# Fitting an antibody Fv to human RBM26

This site on human RNA-binding protein 26 (RBM26) poses a problem of mixed chemistry. Charged, polar and nonpolar side chains lie close together, mostly on loops, so a binder must cover the nonpolar surface while compensating any polar groups it takes out of water.

Target sequence: TKLELRKVPPELNNISKLNEHFSRFGTLVNLQVAYNGDPEGALIQFATYEEAKKAISSTEAVLNNRFIKVYWHRE

Starting Fv: VH: QVQLQESGAGLVKPSETLSLTCGVAGGSFSNYYWSWIRQPPGKGLEWIGEIYHSGQTYYNPSLKSRVTISVDTSKSQFSLKLSSVTAADTAVYYCARSWLYSHTDTGWFDYWGQGTLVTVSS VL: DIQMTQSPSILSASVGDRVTITCRASQSIDSWLAWYQQKPGKAPTLVIYDASSLESGVPSRFSGTESGTEFTLTISSLQPDDFATYYCQQYERYPITFGQGTKLEIK

Predicted complex (target, then binder):
């Protein structure tokens, strides 16, 4: 249920911006900016797998930047 | 088979606006990024900017203040306007398509137009 | 901005030669690099994407490799159709940038 973002421009890597984009795919239960010490990284957790799958499968650019990368998070 | 074709005036006076249109035939217009790329004679390639079918744009910061890219999805066309041109803007202008696969596998240009020379001269 | 530096600027070679062209990125770009071939008066055409993946219809004599921030395009046995200018292009982040080109000429 967790997605990891990479290459988020630091000026856009904040809770408000990320919530604005990702909440349209489902209910966010966790949102961490600067994830794992990476100022360009973030963690997005949805309530369900289907919501996370909808978000990662979307062709809509994250924060109007198509080079922001979205991956399934691996523990 | 996708085909891209640039059209517009080949001669533009300094300080005026360069205006080009790219027509897209033979494929889907949706779910691709559409770019303008230019090449001054005898020199390399410079990416100008891009547009998605939704109208969302991103411009090269070096040109951002002078560039407008727009789309007309009903005509499968997108356009370039570059304002306040100088001789430095003389180039062959290409339109090109970027394949959209996922958030992780995109950014190269699989189809290009033939290019059109635009000369900026008084 | 990520600067892409190609070497050599001009490469003279004969049919049958193995040739290599190098592209160096000013910072890490992972594998987000493409190679293009451009003949005089024509638009570029895609040869390699994702550093090493061969585009459909491109002859198998073309290959791409990477090491750190250096990327190499290799033509294993040069054919007459291969004389052209080659460009690398990064797509790791905005703005999209190209190398300055390498002209491959008949010796």
């Amino acid at each position: 249920t967790k997605l990891e973002l990479r290459k988020v421009p630091p000026e856009l890597n904040n809770i408000s911006k990320l919530n604005e984009h990702f909440s349209r795919f489902g209910t966010l239960v966790n949102l961490q900016v600067a994830y794992n010490g990476d100022p360009e990284g973030a963690l997005i957790q949805f309530a369900t797998y289907e919501e996370a799958k909808k978000a990662i499968s979307s062709t809509e650019a994250v924060l109007n930047n198509r080079f922001i990368k979205v991956y399934w998070h691996r523990e | 088979q996708v085909q891209l074709q640039e059209s517009g005036a080949g001669l533009v006076k300094p300080s005026e606006t360069l205006s080009l249109t790219c027509g897209v035939a033979g494929g889907s217009f949706s779910n691709y990024y559409w770019s303008w790329i230019r090449q001054p004679p005898g020199k390399g390639l410079e990416w100008i900017g891009e547009i998605y079918h939704s109208g969302q744009t991103y411009y090269n910061p070096s040109l951002k203040s002078r560039v407008t890219i727009s789309v007309d999805t009903s005509k499968s066309q997108f356009s370039l306007k570059l304002s306040s041109v100088t001789a430095a803007d003389t180039a062959v202008y290409y339109c090109a398509r970027s394949w959209l696969y996922s958030h992780t596998d995109t950014g190269w240009f699989d189809y290009w137009g033939q290019g059109t020379l635009v000369t900026v001269s008084s | 901005d990520i600067q892409m530096t190609q070497s050599p600027s001009i490469l003279s070679a004969s049919v049958g030669d193995r040739v290599t062209i190098t592209c160096r990125a000013s910072q890490s770009i992972d594998s987000w690099l493409a190679w293009y071939q451009q003949k005089p008066g024509k638009a570029p055409t895609l040869v390699i994407y994702d550093a090493s993946s061969l585009e459909s219809g491109v002859p198998s004599r073309f290959s791409g490799t990477e090491s750190g921030t250096e990327f190499t395009l290799t033509i294993s046995s040069l054919q007459p159709d291969d004389f052209a200018t080659y460009y690398c292009q990064q797509y790791e982040r905005y703005p999209i940038t190209f190398g300055q080109g390498t002209k491959l000429e008949i010796k």

The prefixes H: and L: mark the binder's heavy and light chains, and target residues have no prefix. Numbering is sequential along each chain. All structures and outcomes here are computed predictions, untested by experiment. Each variant is built on and compared with the working design, the best one so far.

## 1. H:Gln56 to Thr

The H:Gln56 to Thr variant's predicted affinity for the target is roughly maintained. Threonine at this CDR-H2 position rests against Asn64, but the starting design cannot be placed reliably on the target, so there are no earlier contacts to compare. The swap is not kept.

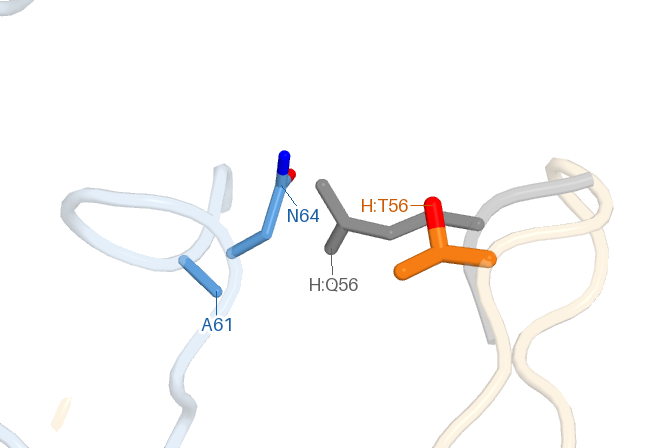
H:Gln56 to Thr near Ala61 and Asn64, with the old side chain gray, the new one orange and target residues blue. In every panel, a dashed line is a polar contact in that particular model; the discussion ignores those that don't recur across predictions.

## 2. L:Glu92 to Met

The result for L:Glu92 to Met is poorer predicted binding. The swap replaces a negative charge in CDR-L3 with a flexible nonpolar side chain. Losing the charge may matter, but neither complex is modelled reliably enough to show why. Glutamate stays.

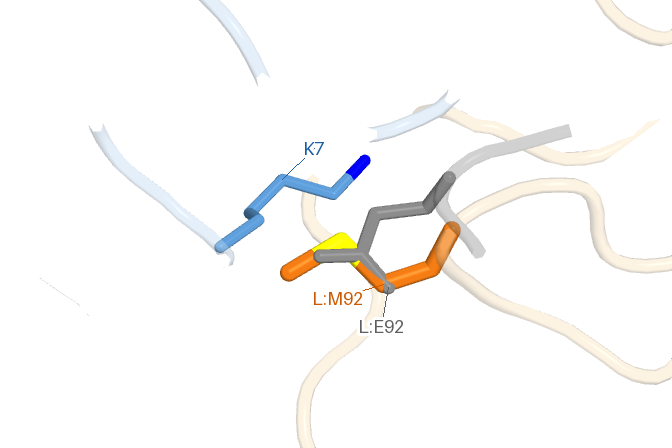
L:Glu92 to Met, shown with target Lys7.

## 3. L:Glu92 to Asp

The L:Glu92 to Asp variant is predicted to bind far more strongly than the working design. A previously uncertain complex becomes well defined, with aspartate lying against Lys7 and forming a salt bridge to it. Both acids carry the same charge, so the shorter side chain probably positions its carboxylate better. This variant becomes the working design.

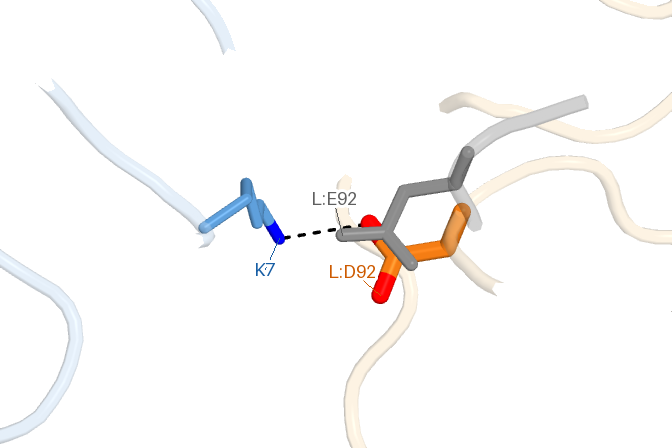
L:Glu92 to Asp, shown with target Lys7.

## 4. H:His103 to Phe and L:Arg93 to Ile

After H:His103 to Phe and L:Arg93 to Ile, modelled binding deteriorates sharply. In CDR-H3, the original histidine contacts Ile56, Ser58 and Val70 and hydrogen-bonds to the Ser58 backbone. In CDR-L3, the arginine forms a salt bridge with Glu40, although it also sits near the like-charged Lys7.

The swaps remove both polar groups, and the variant has no dependable placement. This result alone cannot apportion the loss, and neither swap is kept.

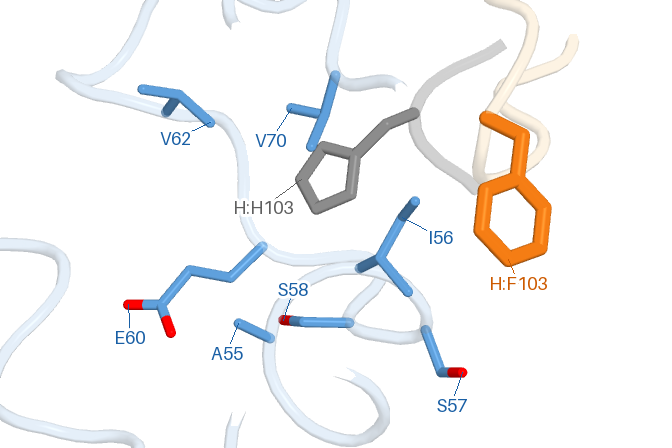
H:His103 to Phe among target Ile56, Ser58, Val62 and Val70.

## 5. H:His103 to Phe

Consider H:His103 to Phe alone. It is predicted to hurt binding. Phenylalanine retains histidine's packing partners and adds Ala55 and Val62, but its ring cannot supply the hydrogen bond to Ser58. Elsewhere, H:Gln56 loses its packing against Asn64, as does L:Trp32 against Lys69.

Extra nonpolar contact apparently does not make up for a polar anchor. The larger loss in variant 4 also suggests that L:Arg93 contributes. The working design is unchanged.

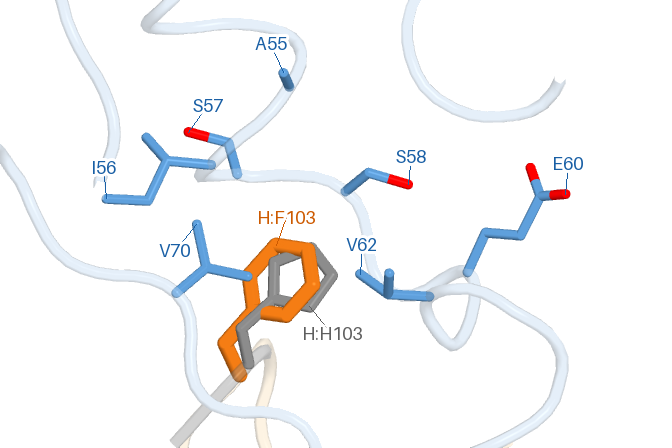
H:His103 to Phe, with target Ala55, Ile56, Ser58, Val62 and Val70.

## 6. L:Ile96 to Tyr

With L:Ile96 to Tyr, the Fv is expected to bind much less readily. Isoleucine in CDR-L3 sits against the Phe67 ring, whereas the tyrosine variant cannot be positioned with confidence. A larger, more rigid side chain may not fit this space. Isoleucine stays.

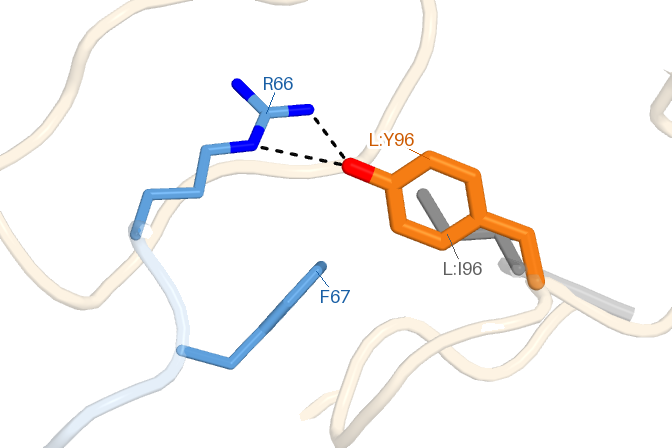
L:Ile96 to Tyr beside target Arg66 and Phe67.

## 7. H:Gln56 to Thr and H:Ser102 to Leu

With H:Gln56 to Thr and H:Ser102 to Leu, predicted affinity decreases. Glutamine packs against Asn64 and hydrogen-bonds to it, while the shorter threonine hardly reaches it. In CDR-H3, leucine rests on Thr59, which serine only grazes.

Contacts shift along that loop. H:His103 moves its hydrogen bond from the backbone of Ser58 to that of Ile56 and leaves Val70. H:Leu100 meets Arg66, and H:Asp105 gains contact with Lys69 as L:Trp32 loses it. Leucine may be disturbing the loop, but threonine's neutral result came in a different background, so neither swap can be singled out. Both are dropped.

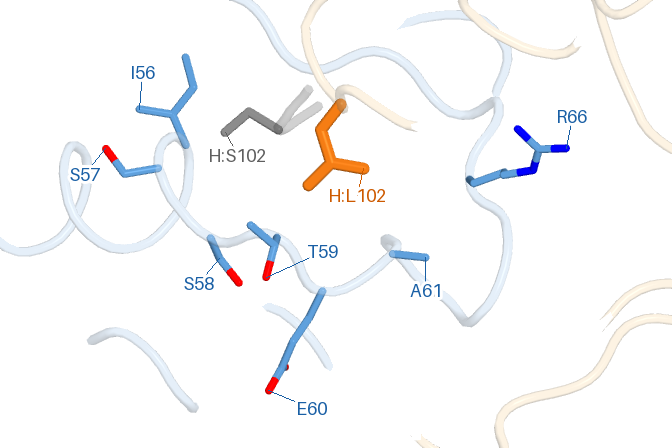
H:Ser102 to Leu near target Ser58, Thr59 and Glu60.

## 8. H:Trp99 to Pro and H:His103 to Tyr

The result for H:Trp99 to Pro with H:His103 to Tyr is improved predicted binding. Tryptophan and proline alike make only marginal contact with Arg66. Tyrosine keeps histidine's packing partners and adds Glu60 and Val62. It hydrogen-bonds to the Glu60 backbone in place of Ser58's, and its own backbone bonds to Lys69.

A ring with a polar tip plausibly supplies both the packing and the anchor, where phenylalanine offers only packing. Proline may also stiffen CDR-H3, so the credit belongs to the pair. Both enter the working design.

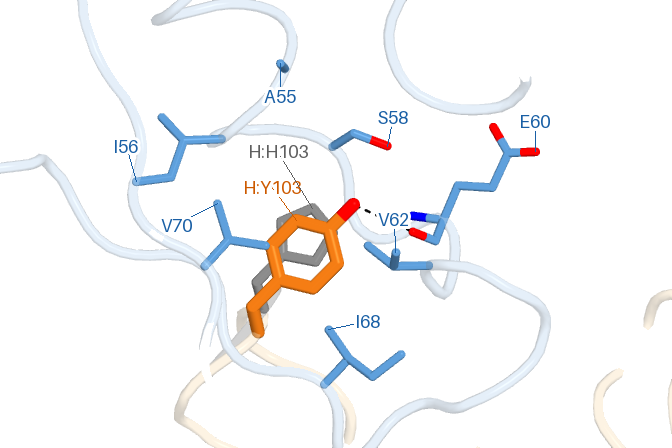
H:His103 to Tyr among target Ile56, Ser58, Glu60, Val62 and Val70.

## 9. H:Leu100 to Thr

The H:Leu100 to Thr variant is predicted to bind about as strongly as the working design. The smaller CDR-H3 side chain gives up most of leucine's contact with Thr59. In possible compensation, H:Asn31 packs against and hydrogen-bonds to Thr59, and H:Glu50 settles against Arg66. The swap is not kept.

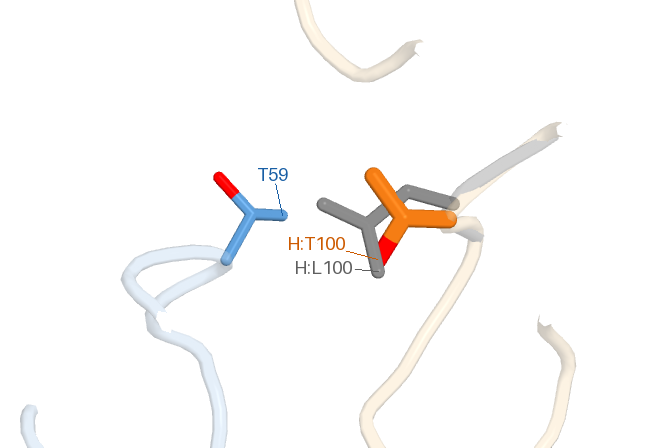
H:Leu100 to Thr beside target Thr59.

## 10. H:Gln56 to Leu

After H:Gln56 to Leu, modelled binding remains comparable. Either side chain lies against Asn64, suggesting that the amide is dispensable here. A salt bridge appears between L:Asp30 and Arg6 without evident net benefit. Glutamine stays.

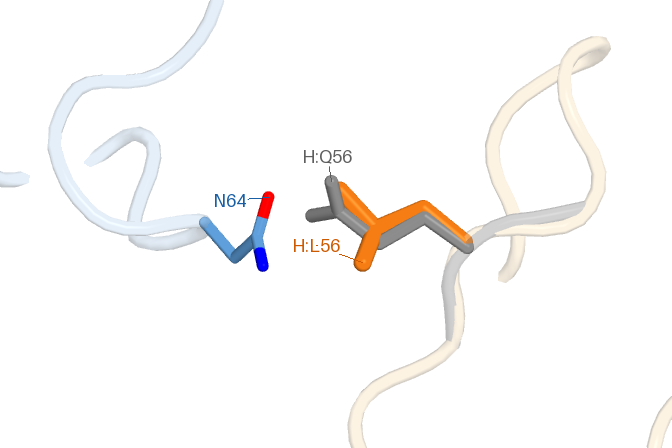
H:Gln56 to Leu beside target Asn64.

## 11. L:Tyr91 to Val

Consider L:Tyr91 to Val. It is predicted to hurt binding severely. Tyrosine in CDR-L3 packs against Phe67, which the small valine scarcely reaches. The hydrogen bond from H:Ser98 to Arg66 disappears, and Lys69 loses both its bond to the H:Tyr103 backbone and its contact with H:Thr104.

New hydrogen bonds join H:Tyr52 to Thr59 and H:Tyr103 to His21, and H:Glu50 packs against Arg66, but these do not compensate. The aromatic contact probably helps seat the wider interface, and tyrosine is retained.

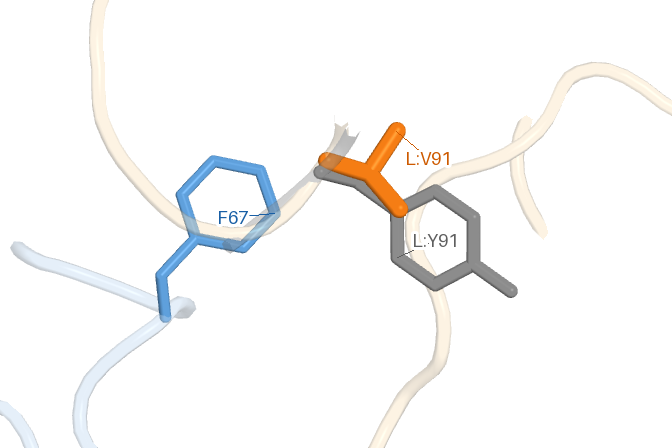
L:Tyr91 to Val beside target Phe67.

## 12. H:Leu100 to Phe

With H:Leu100 to Phe, the Fv is expected to bind more readily. Leucine contacts only Thr59, whereas phenylalanine spreads across Thr59, Glu60 and Ala61. H:Asn31 gains packing and a hydrogen bond with Thr59, and H:Tyr52 bonds to that residue's backbone. The broad ring appears to suit this target loop, and the swap is carried forward.

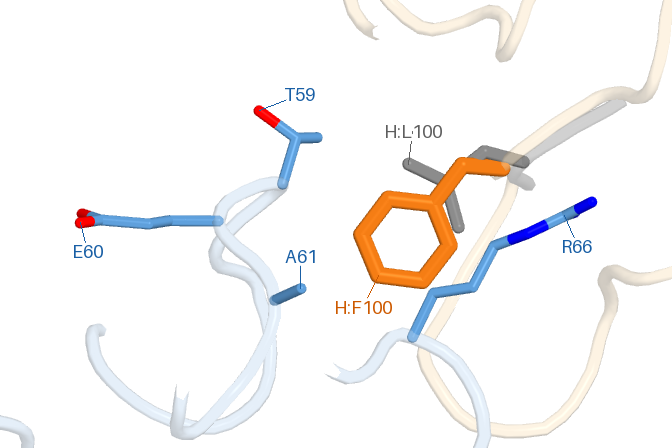
H:Leu100 to Phe, with target Thr59, Glu60, Ala61 and Arg66.

## 13. H:Phe100 to Ile

The H:Phe100 to Ile variant's predicted affinity decreases. Contact shrinks back to Thr59, and the interactions just gained by H:Asn31 and H:Tyr52 vanish. Since leucine and isoleucine are also hydrophobic, phenylalanine's advantage probably lies in its size and flat shape. It stays in the working design.

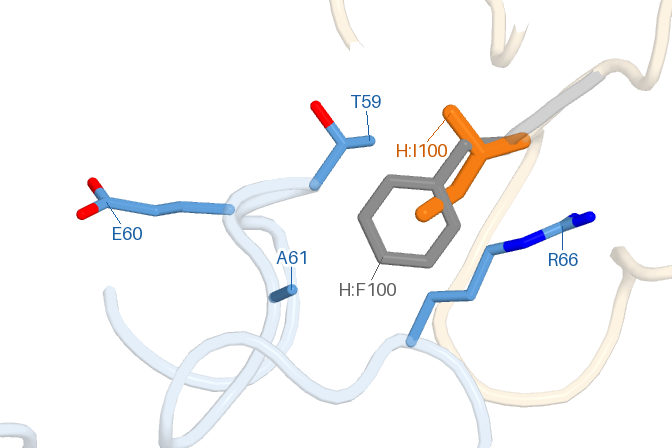
H:Phe100 to Ile, with target Thr59, Glu60, Ala61 and Arg66.

## 14. H:Ser98 to Phe and L:Trp32 to Glu

The result for H:Ser98 to Phe with L:Trp32 to Glu is much poorer predicted binding. In CDR-H3, serine's hydrogen bond to Arg66 gives way to packing against Arg66 and Phe67. In CDR-L1, tryptophan's packing against Lys69 gives way to salt bridges with Lys7 and Lys69.

Meanwhile, H:Phe100 trades Glu60 for Arg66, and H:Tyr103 loses Ala61 and its backbone bond to Lys69. Added bulk may displace CDR-H3, or exposed salt bridges may be a poor substitute for the indole ring. The effects cannot be separated, and both swaps are dropped.

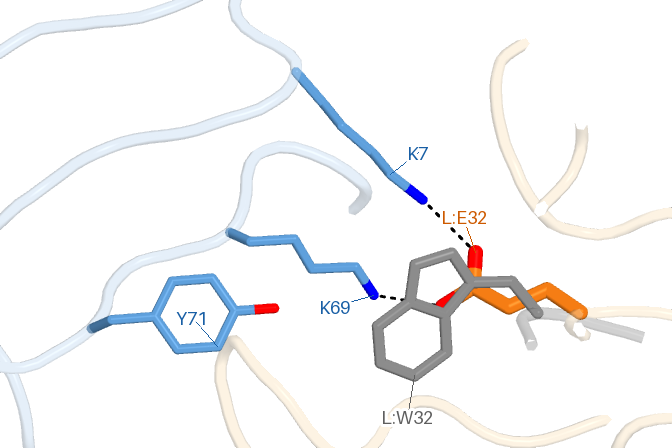
L:Trp32 to Glu near target Lys7, Lys69 and Tyr71.

## What the target wants from a binder

Variant 12 is the best design overall, with a confidently modelled interface and far better predicted binding than the start. It carries L:Glu92 to Asp, H:Trp99 to Pro, H:His103 to Tyr and H:Leu100 to Phe.

Final Fv: VH: QVQLQESGAGLVKPSETLSLTCGVAGGSFSNYYWSWIRQPPGKGLEWIGEIYHSGQTYYNPSLKSRVTISVDTSKSQFSLKLSSVTAADTAVYYCARSPFYSYTDTGWFDYWGQGTLVTVSS VL: DIQMTQSPSILSASVGDRVTITCRASQSIDSWLAWYQQKPGKAPTLVIYDASSLESGVPSRFSGTESGTEFTLTISSLQPDDFATYYCQQYDRYPITFGQGTKLEIK

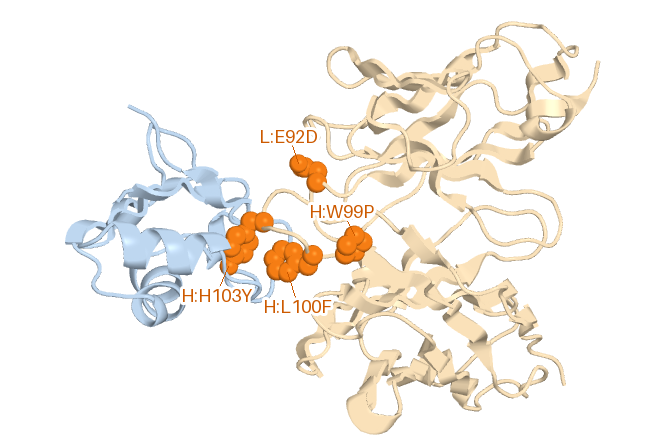
The final complex, with the target pale blue, the binder pale orange and side chains that differ from the start as orange spheres.

In the light chain, the predictions favor a short acid, L:Asp92, facing Lys7, and probably the positive L:Arg93 facing Glu40. Target Phe67 is best matched by the aromatic L:Tyr91 together with the aliphatic L:Ile96.

In the heavy chain, they favor a broad ring, H:Phe100, over Thr59 to Ala61. They also favor a hydrogen-bonding ring, H:Tyr103, among Ile56, Val62 and Val70, though this was tried only alongside H:Pro99. The position of H:Gln56 is more tolerant.

The predictions argue against shrinking L:Tyr91, enlarging L:Ile96, placing a purely nonpolar ring at H:103, or jointly replacing the small polar H:Ser98 and the aromatic L:Trp32. At this site, a new contact seems to help most when the surrounding packing and polar anchors are preserved or replaced in kind.